Shaping a nanobody against a Bradyrhizobium DUF6894 protein

The site on this DUF6894 domain-containing protein from Bradyrhizobium posed a problem of mixed chemistry. A helix set hydrophobic side chains among charged ones, and the neighbouring loops did the same. A binder had to cover the greasy parts without burying a charge that lacked a partner.

Target sequence: MPKYFFDHHSNTSIEIDDDGIDLPDVDAARRLALEALGQSVLDGAPRSLMGRLAIEVRDPHGPILRASATVVLEEL

Starting nanobody: DVQLVESGGGLVQPGGSLRLSCAASESLLNFFVMAWYRQGPGEQRELVAVISLGGLQIYADSVKGRFTISRDNAKNMVYLLMSNLRPEDTAVYYCNRGNKDPWGQGTQVTVSS

Modelled complex:
């Protein structure tokens, strides 16, 4: 079963996943990356984390996909 | 360190059902995922199911449609509902936070007539 690594990127930090997670296939990794991206937005809300957030997925051979979002809050 | 205690295993006939439980010593909200693994005699430990913080469920092909992973964050519990059990499901089952130390002792599931 392939191993996938989920690195968390923000404007303030990069958290490298050294341990990884075994998943059945790349479709599972895609689904988990998108969910993790959404969770990063939620986790950042109390700290007013703005700007670019991304989840970069790696397998043992290197990066395979990146899920990203940009958080913008505008005062009106 | 988190402590993980698996329970609910036992002897069951083919076609039967069991529900495994995993008690965590700290909040499940601290972990990216929770997962169930299993290890048969002389085999490597293999992934069975994963559940994310948001409730996304991912299953190994061998158990898809038969097993259901769930979590109760208020009780710090993770569950594996196993249905339509087969002899090849016989293994020691472990919960874990995604193939990371520490591991619990596991719970034995034996499917035999």
């Amino acid at each position: 079963m392939p191993k996938y690594f989920f690195d968390h990127h923000s404007n303030t930090s990069i958290e490298i996943d050294d341990d990884g997670i075994d998943l059945p296939d790349v479709d599972a990794a895609r689904r988990l990356a998108l969910e993790a991206l959404g969770q990063s937005v939620l986790d950042g809300a109390p700290r007013s984390l703005m700007g670019r957030l991304a989840i970069e997925v790696r397998d043992p051979h290197g990066p395979i996909l990146r899920a990203s979002a940009t958080v913008v809050l505008e005062e009106l | 360190d988190v402590q993980l205690v698996e329970s609910g295993g036992g002897l069951v006939q083919p076609g039967g059902s069991l529900r495994l439980s995993c008690a965590a010593s700290e909040s499940l909200l601290n972990f990216f995922v929770m997962a169930w693994y299993r290890q048969g005699p002389g085999e490597q430990r293999e992934l069975v199911a994963v559940i994310s913080l948001g409730g996304l469920q991912i299953y190994a092909d061998s158990v898809k449609g038969r097993f259901t992973i769930s979590r109760d964050n208020a009780k710090n519990m993770v569950y594996l509902l196993m249905s339509n059990l087969r002899p090849e499901d016989t293994a020691v089952y472990y919960c874990n936070r995604g193939n990371k130390d520490p591991w619990g002792q596991g719970t034995q599931v034996t499917v035999s007539s």

All structures and binding effects here were predictions, and they may be mistaken. Residues were numbered sequentially along each chain, without an antibody numbering scheme. Each mutant was compared with the template, meaning the best design up to that point.

The first mutant combined Leu53Val and Gly54Ala in CDR2, and predicted affinity was essentially unchanged. Leu53 had rested against the target's Gln39, which the shorter valine only grazed. Ala54 kept the backbone hydrogen bond to the target's Glu35 and added some packing there. Either both changes mattered little or they cancelled, and the template stayed.

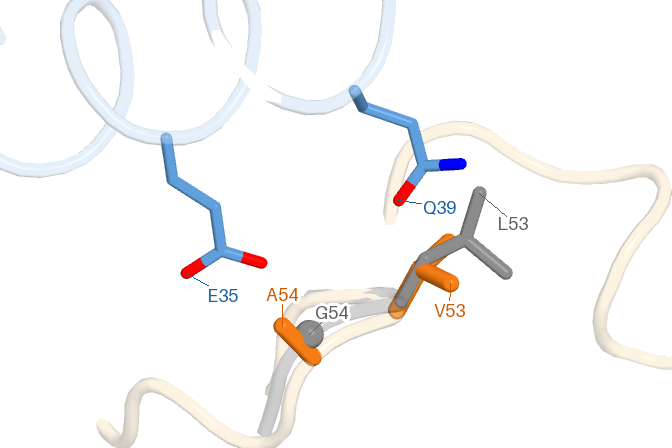
Leu53Val and Gly54Ala beside Glu35 and Gln39, with old side chains in gray, new ones in orange and target residues in blue. The close-ups each come from a single predicted structure, whose polar contacts are dashed; only those that persist from model to model count as bonds in the text.

Phe32Tyr, in CDR1, also left computed binding about level and was not kept. Phe32 had covered a hydrophobic patch formed by the target's Phe6, Ile21, Leu32 and Ala36, and tyrosine held all but Phe6. Elsewhere, the binder's Tyr37 and Asn99 gained hydrogen bonds to the target's Asp22, while Ile58 lost the target's Leu23. The added hydroxyl appeared tolerable but brought no net benefit.

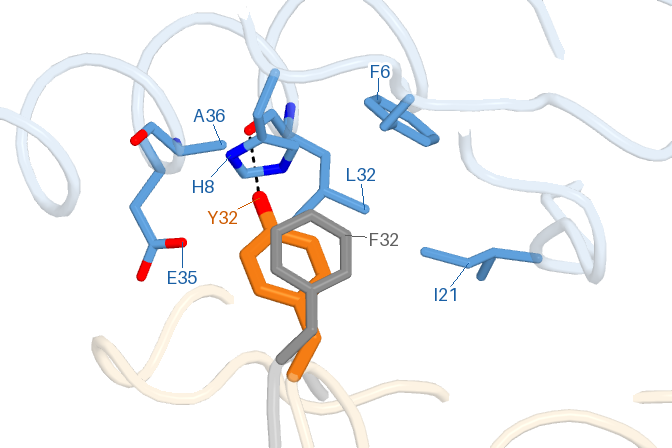
Phe32Tyr among the target's Phe6, Ile21, Leu32 and Ala36.

With Lys100Asn in CDR3, predicted affinity increased. Lysine had formed a salt bridge with the target's Asp19, whereas asparagine only brushed Asp19 and Lys3. The framework's Tyr37 gained packing and a hydrogen bond with the target's Asp22, while Leu53 and Ile58 each lost a contact. Exposed salt bridges are often worth little, and removing a positive charge near the target's Lys3 may have helped. This mutant became the template.

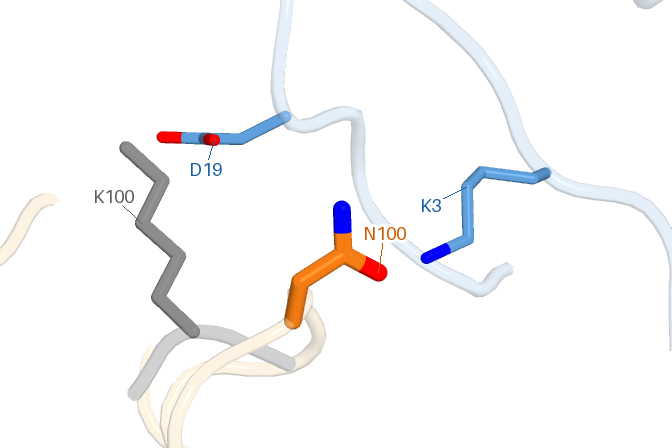
Lys100Asn near the target's Lys3 and Asp19.

Leu56Gln and Ile58Phe came together in CDR2, and the mutant was superior by the score. Leu56 had simply leaned on the target's Arg31 and Leu32. Glutamine still packed on Arg31, but also hydrogen-bonded to its backbone and to Glu35. Phe58 extended isoleucine's coverage of the target's Pro24 and Ala28 to Arg31 and Leu32, and the framework's Leu47 reached Pro24. Both substitutions looked chemically apt, though their shares could not be separated. Both were carried forward.

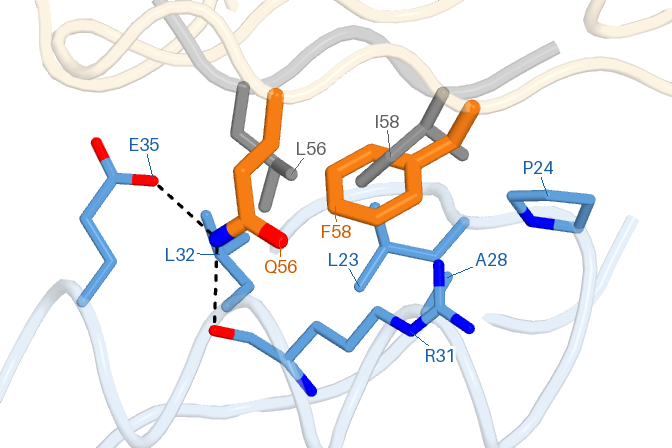
Leu56Gln and Ile58Phe against the target's Pro24, Ala28, Arg31, Leu32 and Glu35.

For Phe32Ile with Ser52Ala, computed binding went down sharply. In the template, Phe32 lay against the target's Leu32, Glu35 and Ala36, but isoleucine scarcely reached His8 and Leu32. In CDR2, alanine lacked the hydroxyl through which Ser52 had bonded to the target's Glu35. Either loss could have been costly, and the pair was discarded.

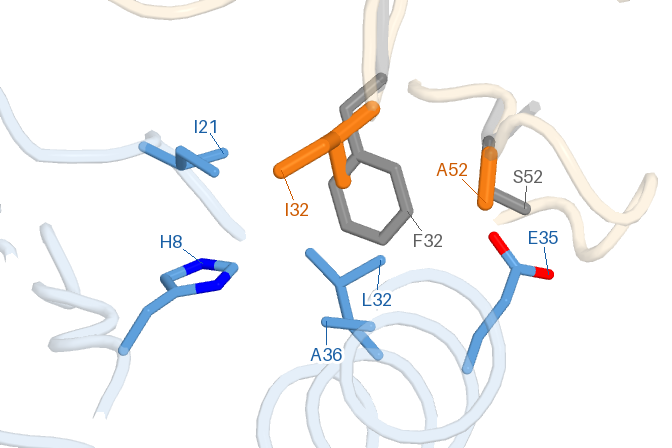
Phe32Ile and Ser52Ala near the target's His8, Leu32, Glu35 and Ala36.

The predicted effect of Leu53Ala with Asn99Ile was strongly negative, and no reliable bound arrangement emerged. Leu53 had been only lightly touching the target's Glu35 and Gln39, and Asn99, in CDR3, its Lys3. Such faint contacts did not explain the result, although isoleucine may have been a poor match for the charged surface facing CDR3. The template stood.

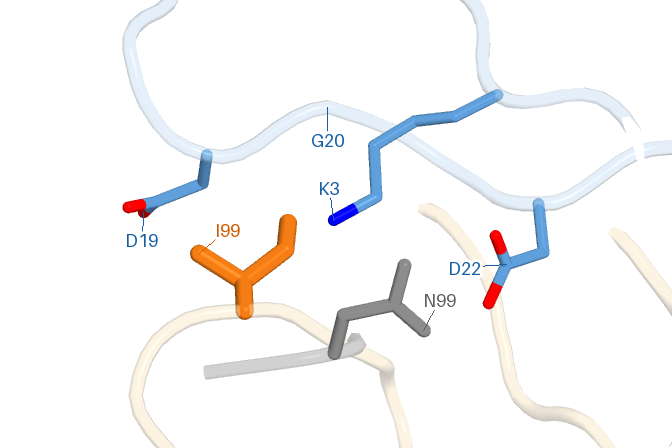
Asn99Ile, laid onto the earlier design's pose, near the target's Lys3, Asp19 and Asp22.

Gly54Arg on its own was neutral by the score and was not adopted. Arginine preserved the backbone hydrogen bond to the target's Glu35 and packed against that residue, but formed no salt bridge. Because the bond came from the main chain, the side chain seemed to matter little.

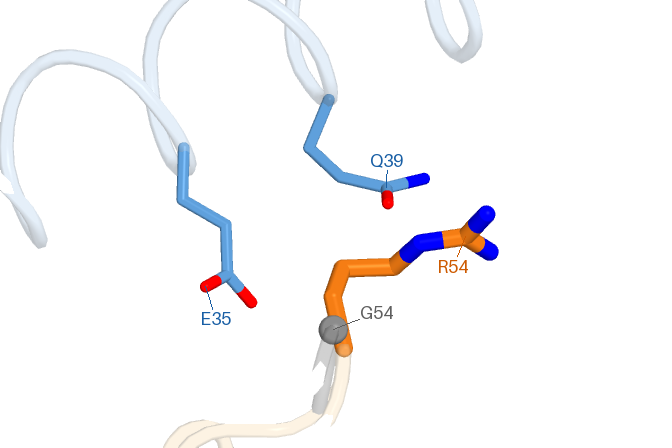
Gly54Arg beside the target's Glu35 and Gln39.

When Gly54Arg was paired with Gln56Arg, predicted affinity decreased greatly. Arg54 behaved as before. Arg56 formed a salt bridge with the target's Glu35, but gave up glutamine's hold on Arg31 and brought a like charge close to it. Phe32 also traded Glu35 for the target's Phe6 and Ile21. Since Gly54Arg alone had been harmless, repulsion at position 56 was the likelier cause. The mutant was dropped.

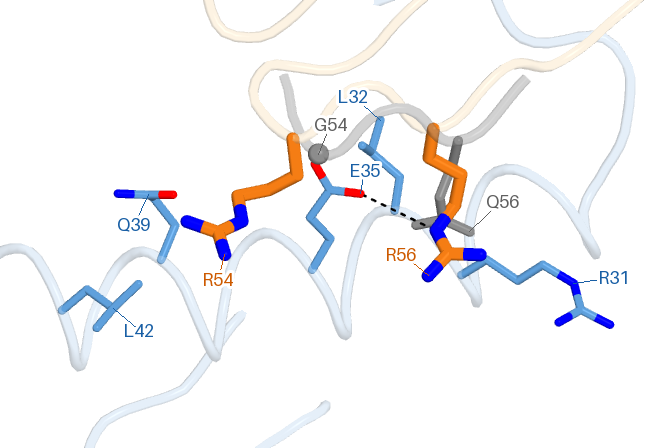
Gly54Arg and Gln56Arg near the target's Arg31, Leu32 and Glu35.

Phe32Leu with Gly54Ser produced no clear change in computed binding. The new leucine packed only on the target's Leu32, giving up Glu35 and Ala36. Ser54 added a side-chain hydrogen bond to the target's Glu35 alongside its backbone one, and the backbone of Leu53 bonded there too. Polar gains may have offset the lost packing, and the template remained.

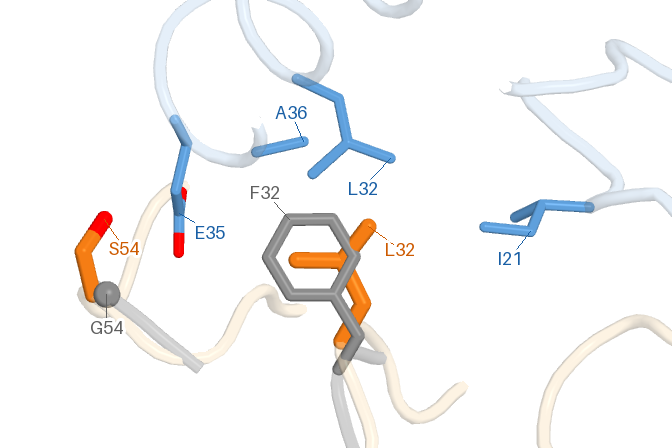
Phe32Leu and Gly54Ser with the target's Ile21, Leu32, Glu35 and Ala36.

A mutant carrying Ser52His and Gly54Asn was far inferior by the score and was set aside. Both original residues had hydrogen-bonded to the target's Glu35, and the mutant could not be placed on the target with confidence. Position 54 had accepted small and large side chains, so crowding by histidine at 52 was the more plausible explanation, though an unproven one.

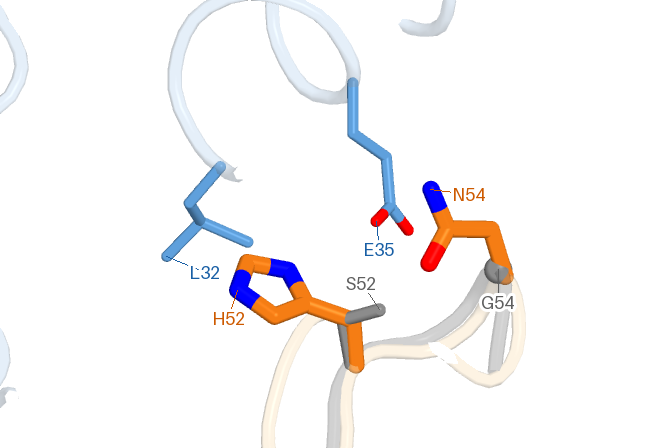
Ser52His and Gly54Asn, laid onto the earlier design's pose, near the target's Leu32 and Glu35.

Gln56Tyr and Asn99Glu together sent computed binding steeply down, again without a dependable model of the complex. A rigid ring might not have reproduced glutamine's bonds to the target's Arg31 backbone and Glu35. Glutamate, replacing an asparagine that just skimmed the target's Lys3, might have been repelled by the acidic loop nearby. Blame could not be assigned, and neither was kept.

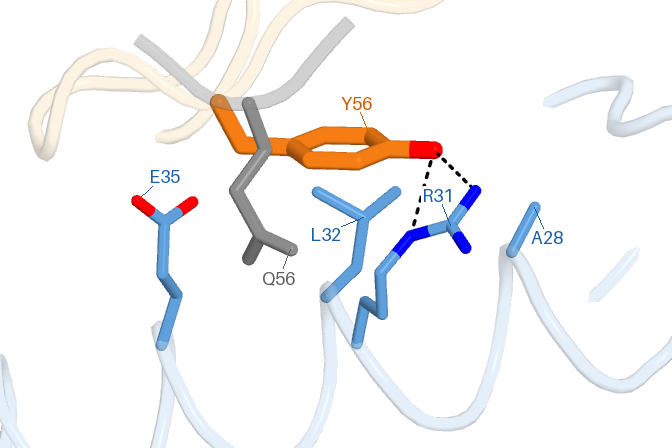
Gln56Tyr with the target's Ala28, Arg31, Leu32 and Glu35.

Leu29Ala in CDR1 was combined with Gly54Arg, and the predicted effect was positive. Neither leucine nor alanine at 29 made a lasting contact, and Arg54 met the target's Glu35 as it had before. Phe32 shifted from Glu35 to the target's Phe6 and Ile21, and Leu53 gained a backbone bond to Glu35, but both changes had also appeared in mutants that did not improve. Given that Gly54Arg alone was neutral, Ala29 may have acted indirectly on loop shape, alone or with Arg54. This pair entered the template.

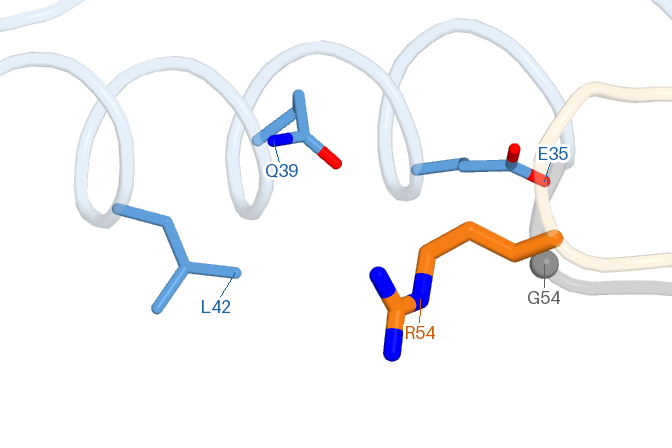
Gly54Arg near the target's Glu35, Gln39 and Leu42.

With the single substitution Ser52Asn, predicted affinity decreased drastically, and the mutant was rejected. Serine's hydrogen bond to the target's Glu35 gave way to a complex too uncertain to interpret. Asparagine can also donate hydrogen bonds, so polarity alone was apparently insufficient. Together with the alanine and histidine mutants, this suggested a need for a donor of serine's small size.

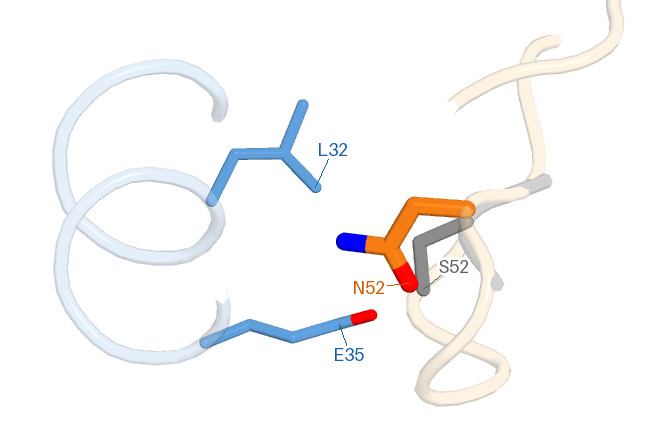
Ser52Asn, laid onto the earlier design's pose, beside the target's Leu32 and Glu35.

Phe58Tyr with Asn99His had a large negative predicted effect and was not retained. Tyrosine matched phenylalanine's packing on the target's Pro24, Ala28 and Arg31. In the current template, Asn99 packed on and hydrogen-bonded to the target's Lys3 and Asp22, whereas histidine merely rested on Asp19. Phe32 also lost the target's Phe6, and Leu53 and Gln56 each lost a hydrogen bond. The contacts pointed toward position 99, without clearing the tyrosine.

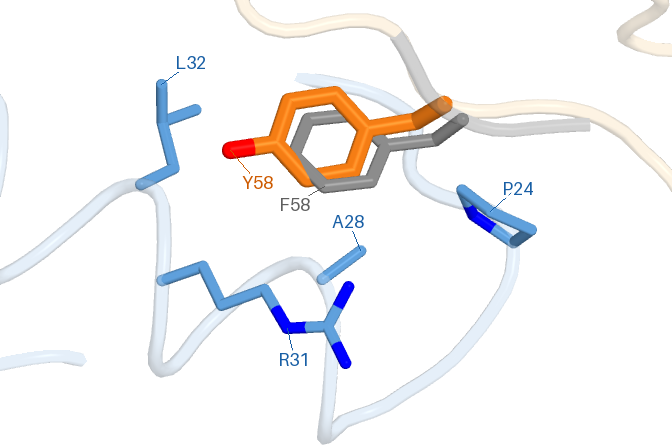
Phe58Tyr against the target's Pro24, Ala28, Arg31 and Leu32.

Phe58Lys alone was markedly inferior by the score, leaving the template in place. No trustworthy binding mode was found. The ring had covered the target's Pro24, Ala28 and Arg31, and lysine probably supplied too little nonpolar surface while bringing a positive charge toward that arginine.

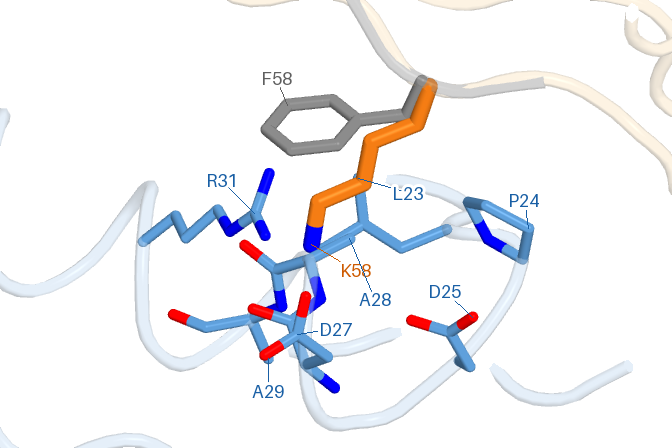
Phe58Lys, laid onto the earlier design's pose, near the target's Pro24, Ala28 and Arg31.

Under Asn99Tyr and Asn100Glu, computed binding went down heavily. Tyr99 packed on the target's Met1 in place of the bonds to Lys3 and Asp22. Asn100 had by now been hydrogen-bonding to the target's Lys3 and Gly20 backbone, while glutamate instead put a negative charge beside Asp19. Lost bonds and repulsion probably both contributed, and the mutant was abandoned.

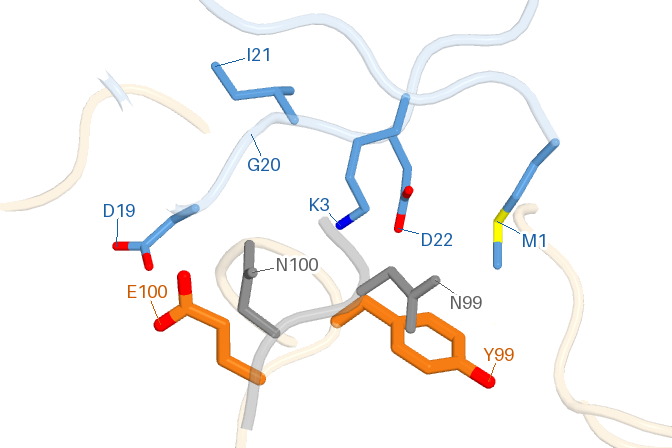
Asn99Tyr and Asn100Glu near the target's Met1, Lys3, Asp19, Gly20 and Asp22.

The best design therefore carried Leu29Ala, Gly54Arg, Leu56Gln, Ile58Phe and Lys100Asn. It was far superior to the start by the score, with a confidently modelled interface.

Final nanobody: DVQLVESGGGLVQPGGSLRLSCAASESLANFFVMAWYRQGPGEQRELVAVISLRGQQFYADSVKGRFTISRDNAKNMVYLLMSNLRPEDTAVYYCNRGNNDPWGQGTQVTVSS

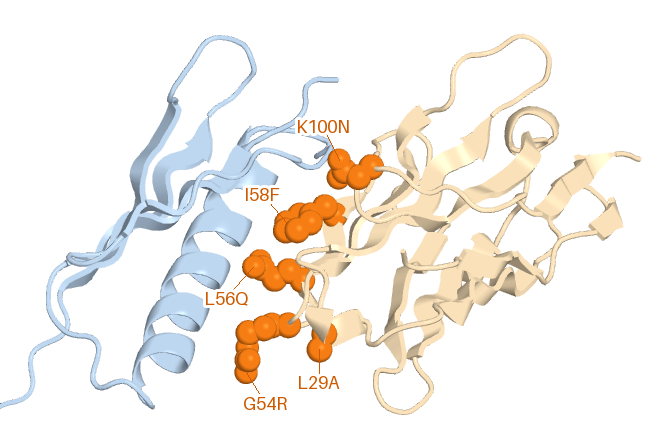
The final complex, with the target in pale blue, the binder in pale orange and side chains that differ from the start as orange spheres.

The predictions favored hydrophobic cover in two places. The binder's Phe32 and Val33 lay over the patch around the target's Ile21 and Leu32, with tyrosine or leucine at 32 also appearing in tolerated mutants. Phe58 covered the target's Pro24, Ala28 and Arg31, with Leu47 and Val50 packing on the adjoining loop.

At the charged groups, the predictions mostly favored neutral hydrogen-bonding partners. The target's Glu35 was held by the binder's small Ser52, Gln56 and the backbone at 53 and 54, where side chains were more negotiable. Tyr37, the Gly98 backbone, Asn99 and Asn100 met the target's Lys3 and its Asp19 to Asp22 loop. Every mutant that replaced Ser52 or Asn99 fared much worse, although Asn99 was never changed alone. The models argued against extra bulk at 52, positive charge at 56 or 58 near the target's Arg31, and negative charge in CDR3 beside its acidic loop.